Side-chain swaps in a minibinder directed at a pyridoxamine 5'-phosphate oxidase family protein

The target is a pyridoxamine 5'-phosphate oxidase family protein from a Chloroflexota bacterium.

Target sequence: MTEEALGPLSPAELDEFLGRPLLLKLACLRPDGWPYVVPLWFAWHEHKLYVVGRQRAVWIDYIRREPRVGVLIDEEARSHRRVQMTATAALVEGPVVRAQGSPRWHDLDKLLVARYMADEHGRAYRQETADRPRFLVELTPIQITTWRGGGWHHRYVTTENAVPPPTSVISTHSS

Starting binder sequence: MDFEEMYRLVAAGTEESFHAFRRMFYNAADDIEYMIDKADETGDEELYEEGEALHEQLMAAYAAYEEQFGKDEYLLQGGYY

The predicted pose of the binder on its target:
């Protein structure tokens, strides 16, 4: 399909999108029932989301009490791709300081730092925060809704009244 | 939170003091964020005001750091991780 098509992402497009260094917005519930939203780094691995929470982050306590969460991952690019999920959260490892993590923890820790920070700053950050206890949180999607929005979607133009959309400045495959 | 030590580390101006400052900054920011979040959750106005005052002190220490070491986007960004 053309880049102008509105609609859901294919499975391959979803994997590509979630491989980008975007922020995950985690929605969870405070003890008093008000929503709480926190932006997080994330990894998409084996169809689950992984985030890391500091032991002193209040949302760790919130998800322990109520593990049903909402997820939004989106971009500010012209395609306006976005992924919404309902998910269940599980604290699958921790609290651990960096030296005590499992092999999976170490792989995810390196991936996250490399994904979101430049090499030199990432190495320093890992050392400078090595003694901070953290949980590895696994988010298991229950429902995933995806969308690409932007441009005029030709699907909603009838042939009787159709005016062709303006030629895109974005090159097609034939260009 | 030991802001006097943080200023001493800026004044020292060494690579070691640079990393020590950043370590203290990350820990202080973590404590302040937790304090403010708990104050908001519990409606504790006094704790909230204390947290905001500590945040102002932390940012003053950062201003000294920035003067000595330059702007640090990662430090200002806070912890997503």

All structures here are computed, and every statement about binding is a prediction drawn from a modelled interface, not a measurement.

The first trial applies p.His19Thr, p.Asp30Glu and p.Gly79Ser to the starting binder and is predicted to be neutral. In helix 2, Thr19 rests against target Glu128 where histidine made a hydrogen bond, and Glu30 keeps the salt bridge to target Arg132 but not that to Arg54. In helix 4, position 79 loses its backbone hydrogen bond to Arg54. New bonds from binder Arg23 and Tyr80 may compensate. The starting design remains the running best.

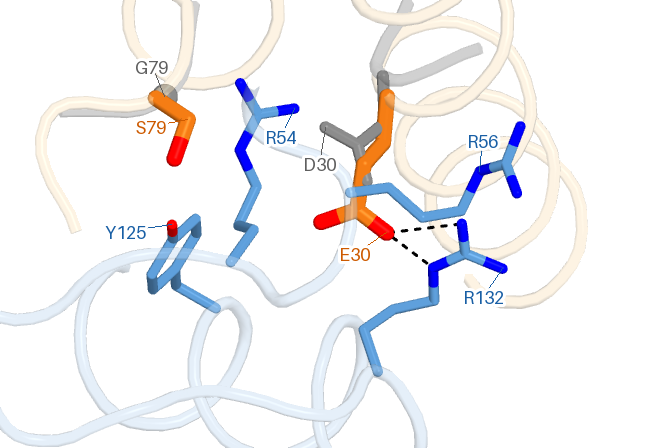
The swaps p.Asp30Glu and p.Gly79Ser near target Arg54, Arg56, Tyr125 and Arg132, with old side chains gray, new ones orange and target residues blue. In every panel, a dashed line is a polar contact in that particular model; the text goes by what most predictions agree on, which may be fewer bonds.

With p.Phe18Arg, p.Tyr26Phe and p.Asn27Arg, all in helix 2, predicted affinity decreases. Phe26 preserves the tyrosine's packing against target Tyr125, Glu128 and Thr129, and neither arginine finds a steady partner, so the local contacts explain little. Added positive charge may be unwelcome near this arginine-rich surface.

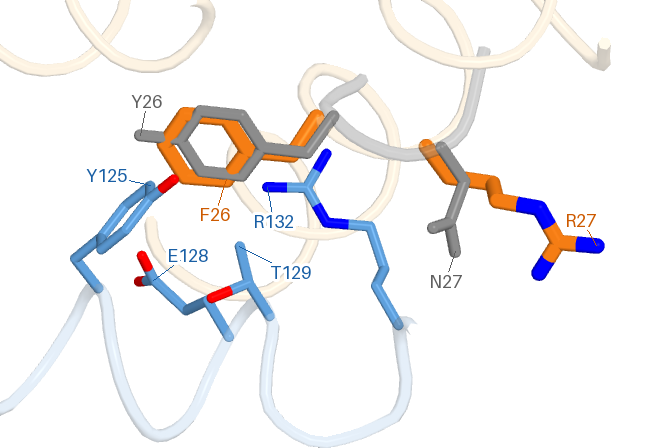
Close-up of p.Tyr26Phe and p.Asn27Arg with target Tyr125, Glu128, Thr129 and Arg132.

The combination of p.Arg23Ala, p.Asp31Thr and p.Asp40His ranks far lower. Ala23 packs against target Glu128, but the other swaps remove acids from helix 2. Thr31 offers target Arg56 a hydrogen bond in place of a salt bridge, and His40 only grazes target Arg30, the aspartate's former partner. The lost charge pairing is a plausible cause.

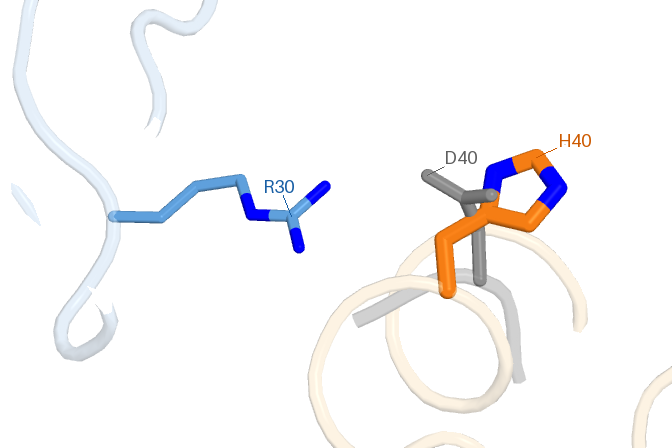
The swap p.Asp40His beside target Arg30.

Predicted binding is weaker after p.Asp31Asn, p.Lys38Arg and p.Glu41Asp. Binder position 31 again trades its salt bridge with target Arg56 for a hydrogen bond, and Arg38 largely loses the lysine's contact with target Val58. The shorter Asp41 keeps the hydrogen bond to target Tyr62 and pairs with Arg30, but leaves Pro31. The new pairing apparently does not offset the losses.

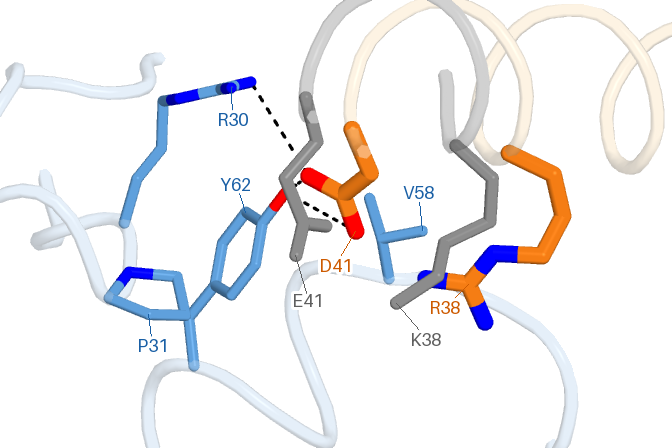
The swaps p.Glu41Asp and p.Lys38Arg with target Arg30, Pro31, Val58 and Tyr62.

The next trial joins p.His19Arg, p.Asp30Glu and p.Tyr34Gln, and the modelled interface deteriorates. Arg19 forms a salt bridge with target Glu128, and Glu30 retains the bridges to target Arg54 and Arg132. However, Gln34 merely hydrogen bonds to target Arg56, whereas the tyrosine ring lay against Arg56 and Val58, and binder Glu33 separates from Arg54. Either loss could outweigh the added charge pair.

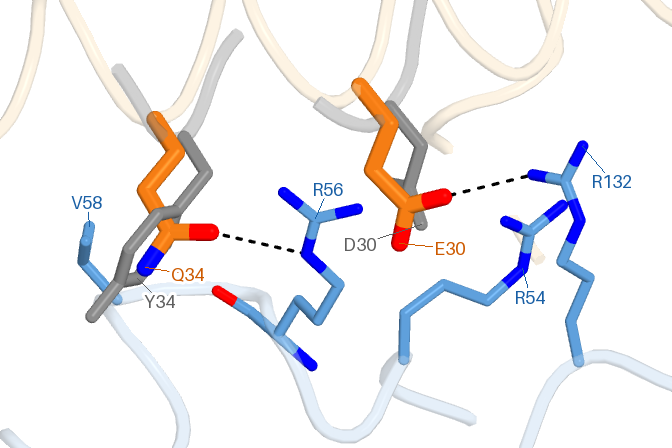
Close-up of p.Asp30Glu and p.Tyr34Gln among target Arg54, Arg56, Val58 and Arg132.

Together, p.Arg22Asn, p.Asp30Gln and p.Glu33Gln are predicted to be strongly deleterious. Each replaces a charge on helix 2 with an amide. Asn22 touches target Glu128 without the former salt bridge, Gln30 holds target Arg54 and Arg132 by hydrogen bonds alone, and Gln33 lets go of Arg54. Similar shape and polarity seem a poor substitute for complementary charge.

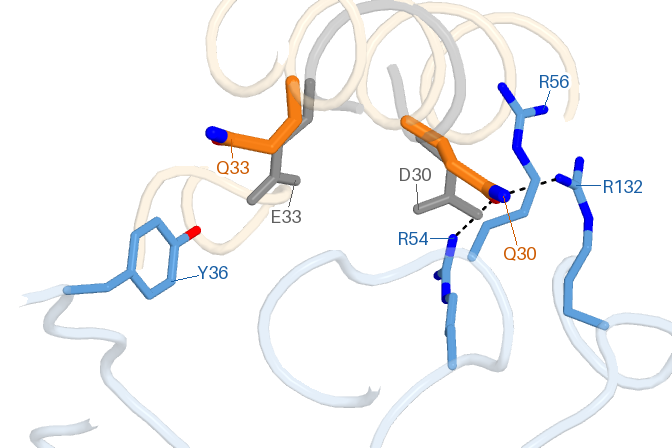
The swaps p.Asp30Gln and p.Glu33Gln with target Tyr36, Arg54, Arg56 and Arg132.

When p.Arg22Tyr, p.Lys38Phe and p.Asp40Pro are introduced, predicted affinity decreases sharply. The binder cannot be placed reliably, so its new contacts are unknown. The swaps remove side chains that paired with target Glu128 and Arg30 and rested on Val58. Proline, which cannot donate a backbone hydrogen bond, may also distort helix 2.

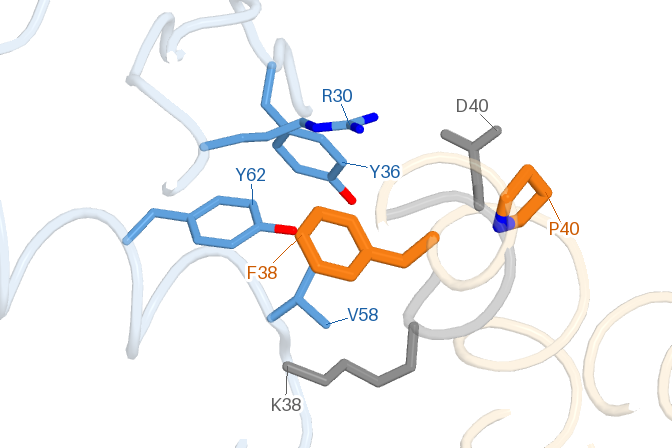
The swaps p.Lys38Phe and p.Asp40Pro, superimposed on the earlier design's pose, near target Arg30, Tyr36, Val58 and Tyr62.

A variant carrying p.His19Asp, p.Asp30Glu and p.Asp37Ser ranks much lower. Asp19 puts a negative charge beside target Glu128, replacing a hydrogen bond with probable repulsion, and Ser37 stays on target Val58 but loses the hydrogen bond to Tyr36. Glu30 keeps its salt bridges and was also present in the neutral first trial, which makes it the less likely cause.

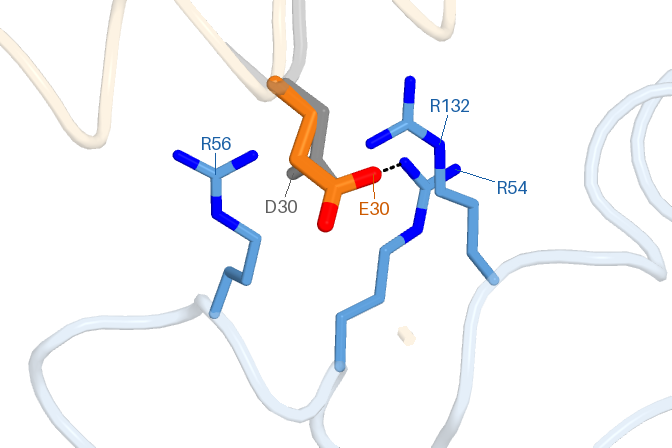
The swap p.Asp30Glu facing target Arg54, Arg56 and Arg132.

With p.Arg23Lys, p.Thr42Asn and p.Tyr81His, predicted binding is stronger. Lys23 packs against target Glu128, which the arginine only brushed, and forms a salt bridge with Asp131, while Asn42 has no steady partner. At the binder's C-terminus, His81 gives up the tyrosine's packing on target Leu112 and Val113 but stays against Trp41 and Val52, and hydrogen bonds to Asp109, Tyr125 and Arg134. A compact ring that can both donate and accept hydrogen bonds may suit this partly polar pocket. All three swaps enter the running best.

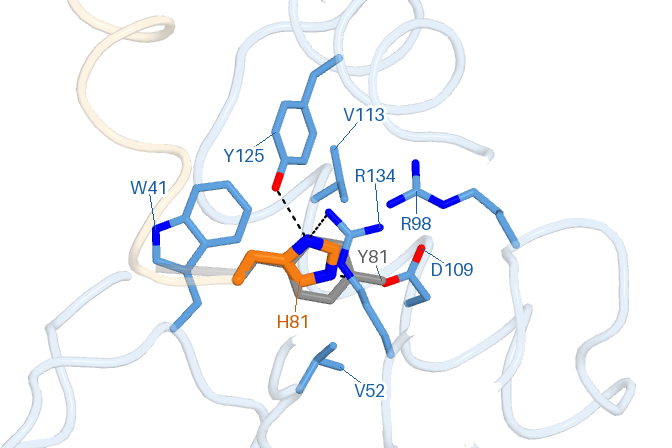
Close-up of p.Tyr81His with target Trp41, Val52, Arg98, Asp109, Val113, Tyr125 and Arg134.

On this background, p.Arg22Lys, p.Tyr26Ser and p.Tyr34Phe make the modelled interface deteriorate markedly. Lys22 moves from target Glu128 to His121 and Ala124, and Phe34 shifts from target Arg56 to Val58. Ser26 keeps the backbone hydrogen bond to target Arg132 but is too small to cover Tyr125, Glu128 and Thr129. The missing ring and the lost salt bridge at position 22 probably both matter.

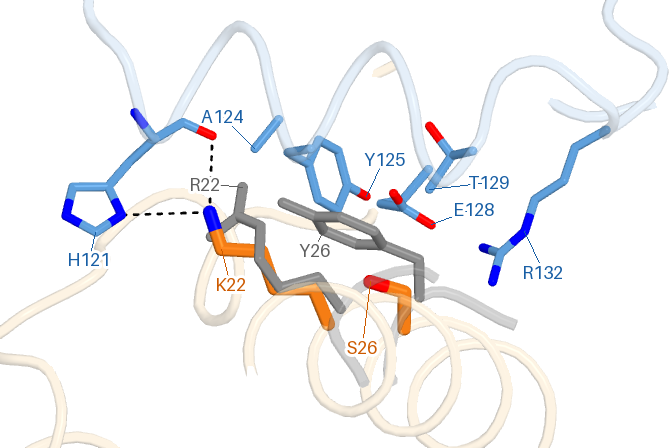
The swaps p.Tyr26Ser and p.Arg22Lys with target His121, Ala124, Tyr125, Glu128, Thr129 and Arg132.

The trial of p.Glu15Asn, p.Ala60Glu and p.His81Tyr ranks lower than the running best. Binder positions 15 and 60, in helices 2 and 3, make no steady target contact before or after. The restored Tyr81 regains packing on target Leu112 and Val113 but loses the hydrogen bonding to Arg134. This supports a preference for histidine, although the accompanying swaps prevent a clean attribution.

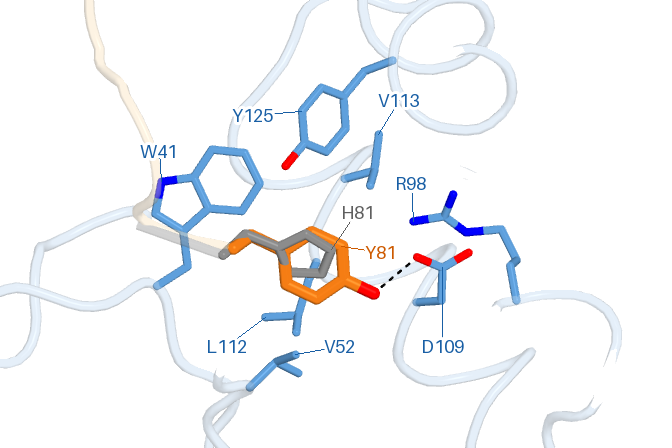
The swap p.His81Tyr among target Trp41, Val52, Arg98, Asp109, Leu112, Val113 and Tyr125.

Predicted affinity decreases steeply with p.His19Tyr, p.Glu33Arg and p.Glu41Asn, and no dependable pose emerges. The original side chains hydrogen bonded to target Glu128, formed a salt bridge with Arg54 and hydrogen bonded to Tyr62, respectively. Charge reversal at binder position 33 is a likely contributor, since it would set one arginine against another.

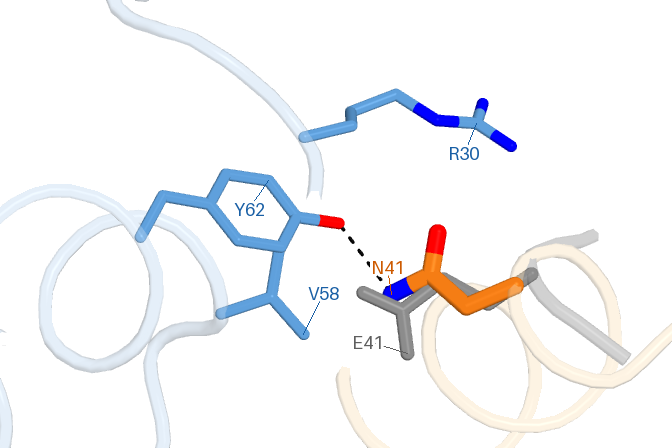
Close-up of p.Glu41Asn with target Arg30, Val58 and Tyr62.

After p.Tyr62Phe, p.Lys71Pro and p.Gly79Leu, the modelled interface improves. Binder positions 62, in helix 3, and 71, in the following loop, have no steady target contact, and Leu79 simply keeps the glycine's backbone hydrogen bond to target Arg54. The gains lie nearby: binder Gln77 hydrogen bonds to target Trp41, and the Gly78 backbone switches from target Arg132 to Tyr125. Proline restricts a loop and leucine favors a helix more than glycine does, so the swaps may settle helix 4, though their separate effects are unknown. All three are carried into the running best.

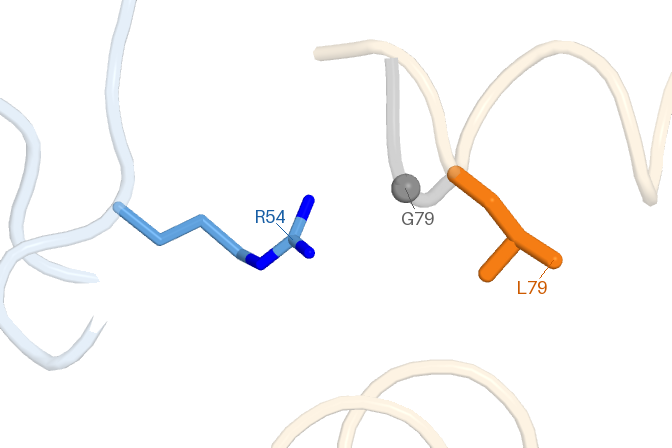
The swap p.Gly79Leu next to target Arg54.

The swaps p.Glu15Asn, p.Glu16Ala and p.Tyr80His are predicted to be highly deleterious. Binder positions 15 and 16 have no steady partners in either form. Tyr80, at the end of helix 4, packed against target Leu23, Pro39, Leu40 and Trp41 and made a backbone hydrogen bond with Trp41, whereas His80 retains only the packing on Trp41. The smaller, more polar ring appears ill suited to this hydrophobic patch.

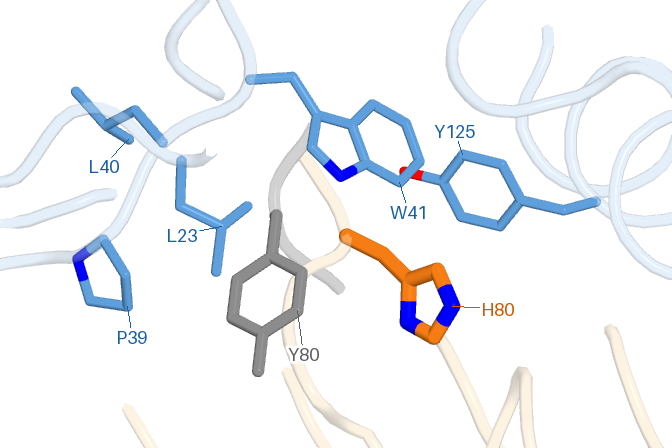
Close-up of p.Tyr80His with target Leu23, Pro39, Leu40, Trp41 and Tyr125.

With p.Tyr26Gln, p.Asp37Arg and p.Gly78Met, predicted binding is far weaker, and the binder's placement is too uncertain to assign contacts. Gln26 removes the ring that lay on target Tyr125, Thr129 and Arg132, Arg37 reverses a charge beside target Val58, and Met78 adds bulk where the backbone approached Tyr125. Any of these could disturb the fit.

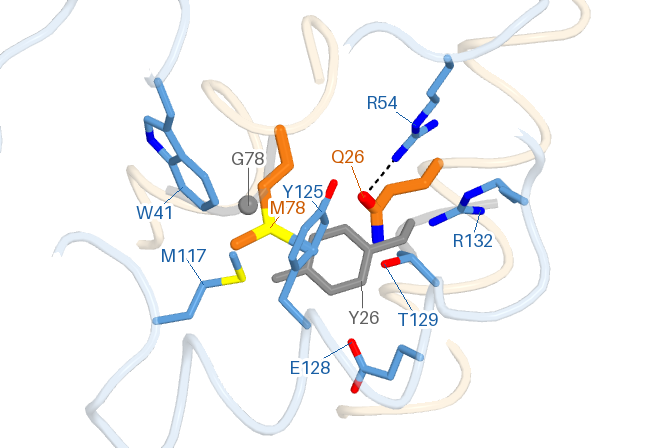
The swaps p.Tyr26Gln and p.Gly78Met with target Trp41, Arg54, Met117, Tyr125, Glu128, Thr129 and Arg132.

Combining p.Asn27Pro, p.Glu33Val and p.Tyr80Met gives a design that ranks far lower. Met80 reproduces the tyrosine's contacts with the hydrophobic patch, which points suspicion toward helix 2. There, Val33 abandons the salt bridge to target Arg54. Pro27, like the asparagine, only skims target Arg132 but may bend the helix, consistent with binder Lys23 losing Asp131 and Tyr26 losing its backbone bond to Arg132.

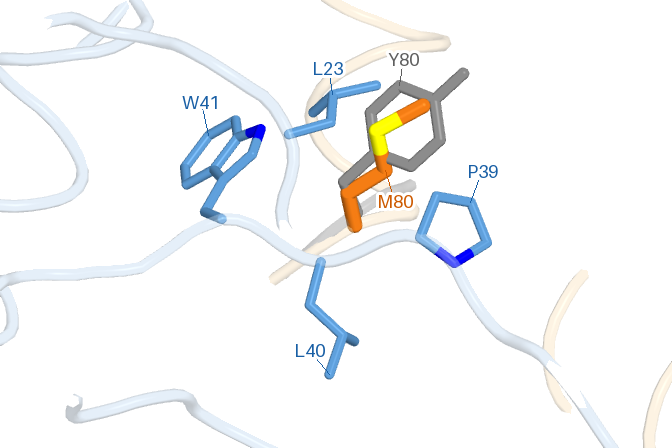
The swap p.Tyr80Met against target Leu23, Pro39, Leu40 and Trp41.

Under p.Lys23Arg, p.Asp37Glu and p.Leu79Phe, predicted affinity decreases. Glu37 stays on target Val58 and adds a hydrogen bond to Tyr36, but Arg23 lacks the lysine's salt bridge to target Asp131. Phe79 keeps the backbone bond to target Arg54, yet binder Gln77 and Gly78 lose their hydrogen bonds to Trp41 and Tyr125, perhaps because the larger ring displaces helix 4.

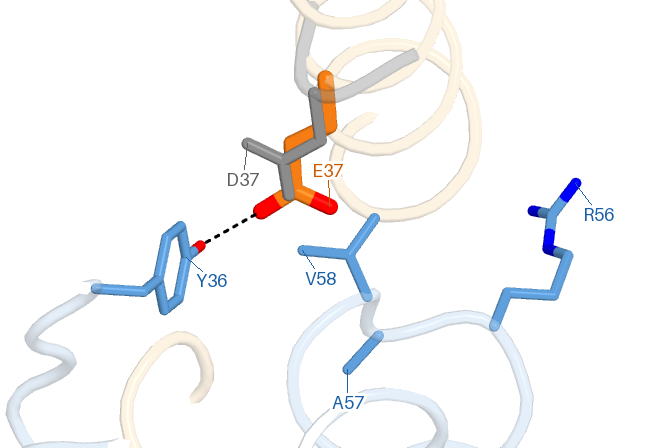
Close-up of p.Asp37Glu with target Tyr36, Arg56, Ala57 and Val58.

The best design overall is therefore that of the thirteenth trial, which carries p.Arg23Lys, p.Thr42Asn, p.Tyr62Phe, p.Lys71Pro, p.Gly79Leu and p.Tyr81His. It ranks far higher than the start, and its interface is modelled with confidence.

Final binder sequence: MDFEEMYRLVAAGTEESFHAFRKMFYNAADDIEYMIDKADENGDEELYEEGEALHEQLMAAFAAYEEQFGPDEYLLQGLYH

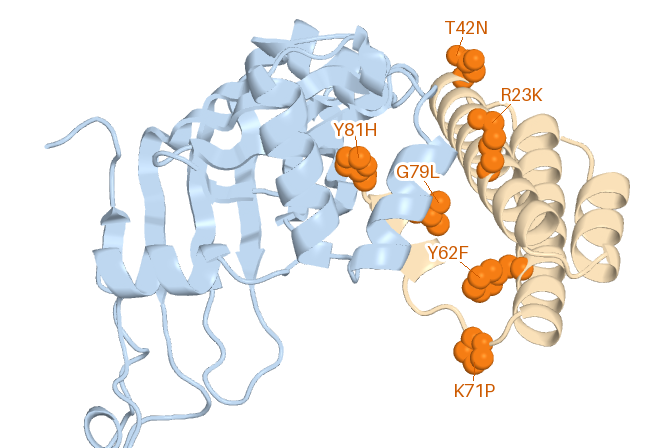
The whole final complex, with the target pale blue, the binder pale orange and side chains that differ from the start shown as orange spheres.

Although no swap is tested alone, the predictions favor a helix 2 whose charges complement the target. That means acids at binder positions 30, 31, 33 and 40, facing target Arg54, Arg56 and Arg30, with Arg22 and Lys23 facing target Glu128 and Asp131. Tyrosines at 26 and 34 supply packing on target Tyr125 and Arg56, while His19 and Glu41 hydrogen bond to target Glu128 and Tyr62.

At the binder's C-terminal end, the predictions favor Gln77 against target Trp41, glycine at 78, leucine at 79, a large, mostly hydrophobic residue such as tyrosine at 80, and histidine at 81 between target Asp109, Tyr125 and Arg134. They argue against neutralizing or reversing the acids of helix 2, placing an acid beside target Glu128, putting proline within that helix, and replacing the rings at 26, 34 or 80 with smaller polar side chains.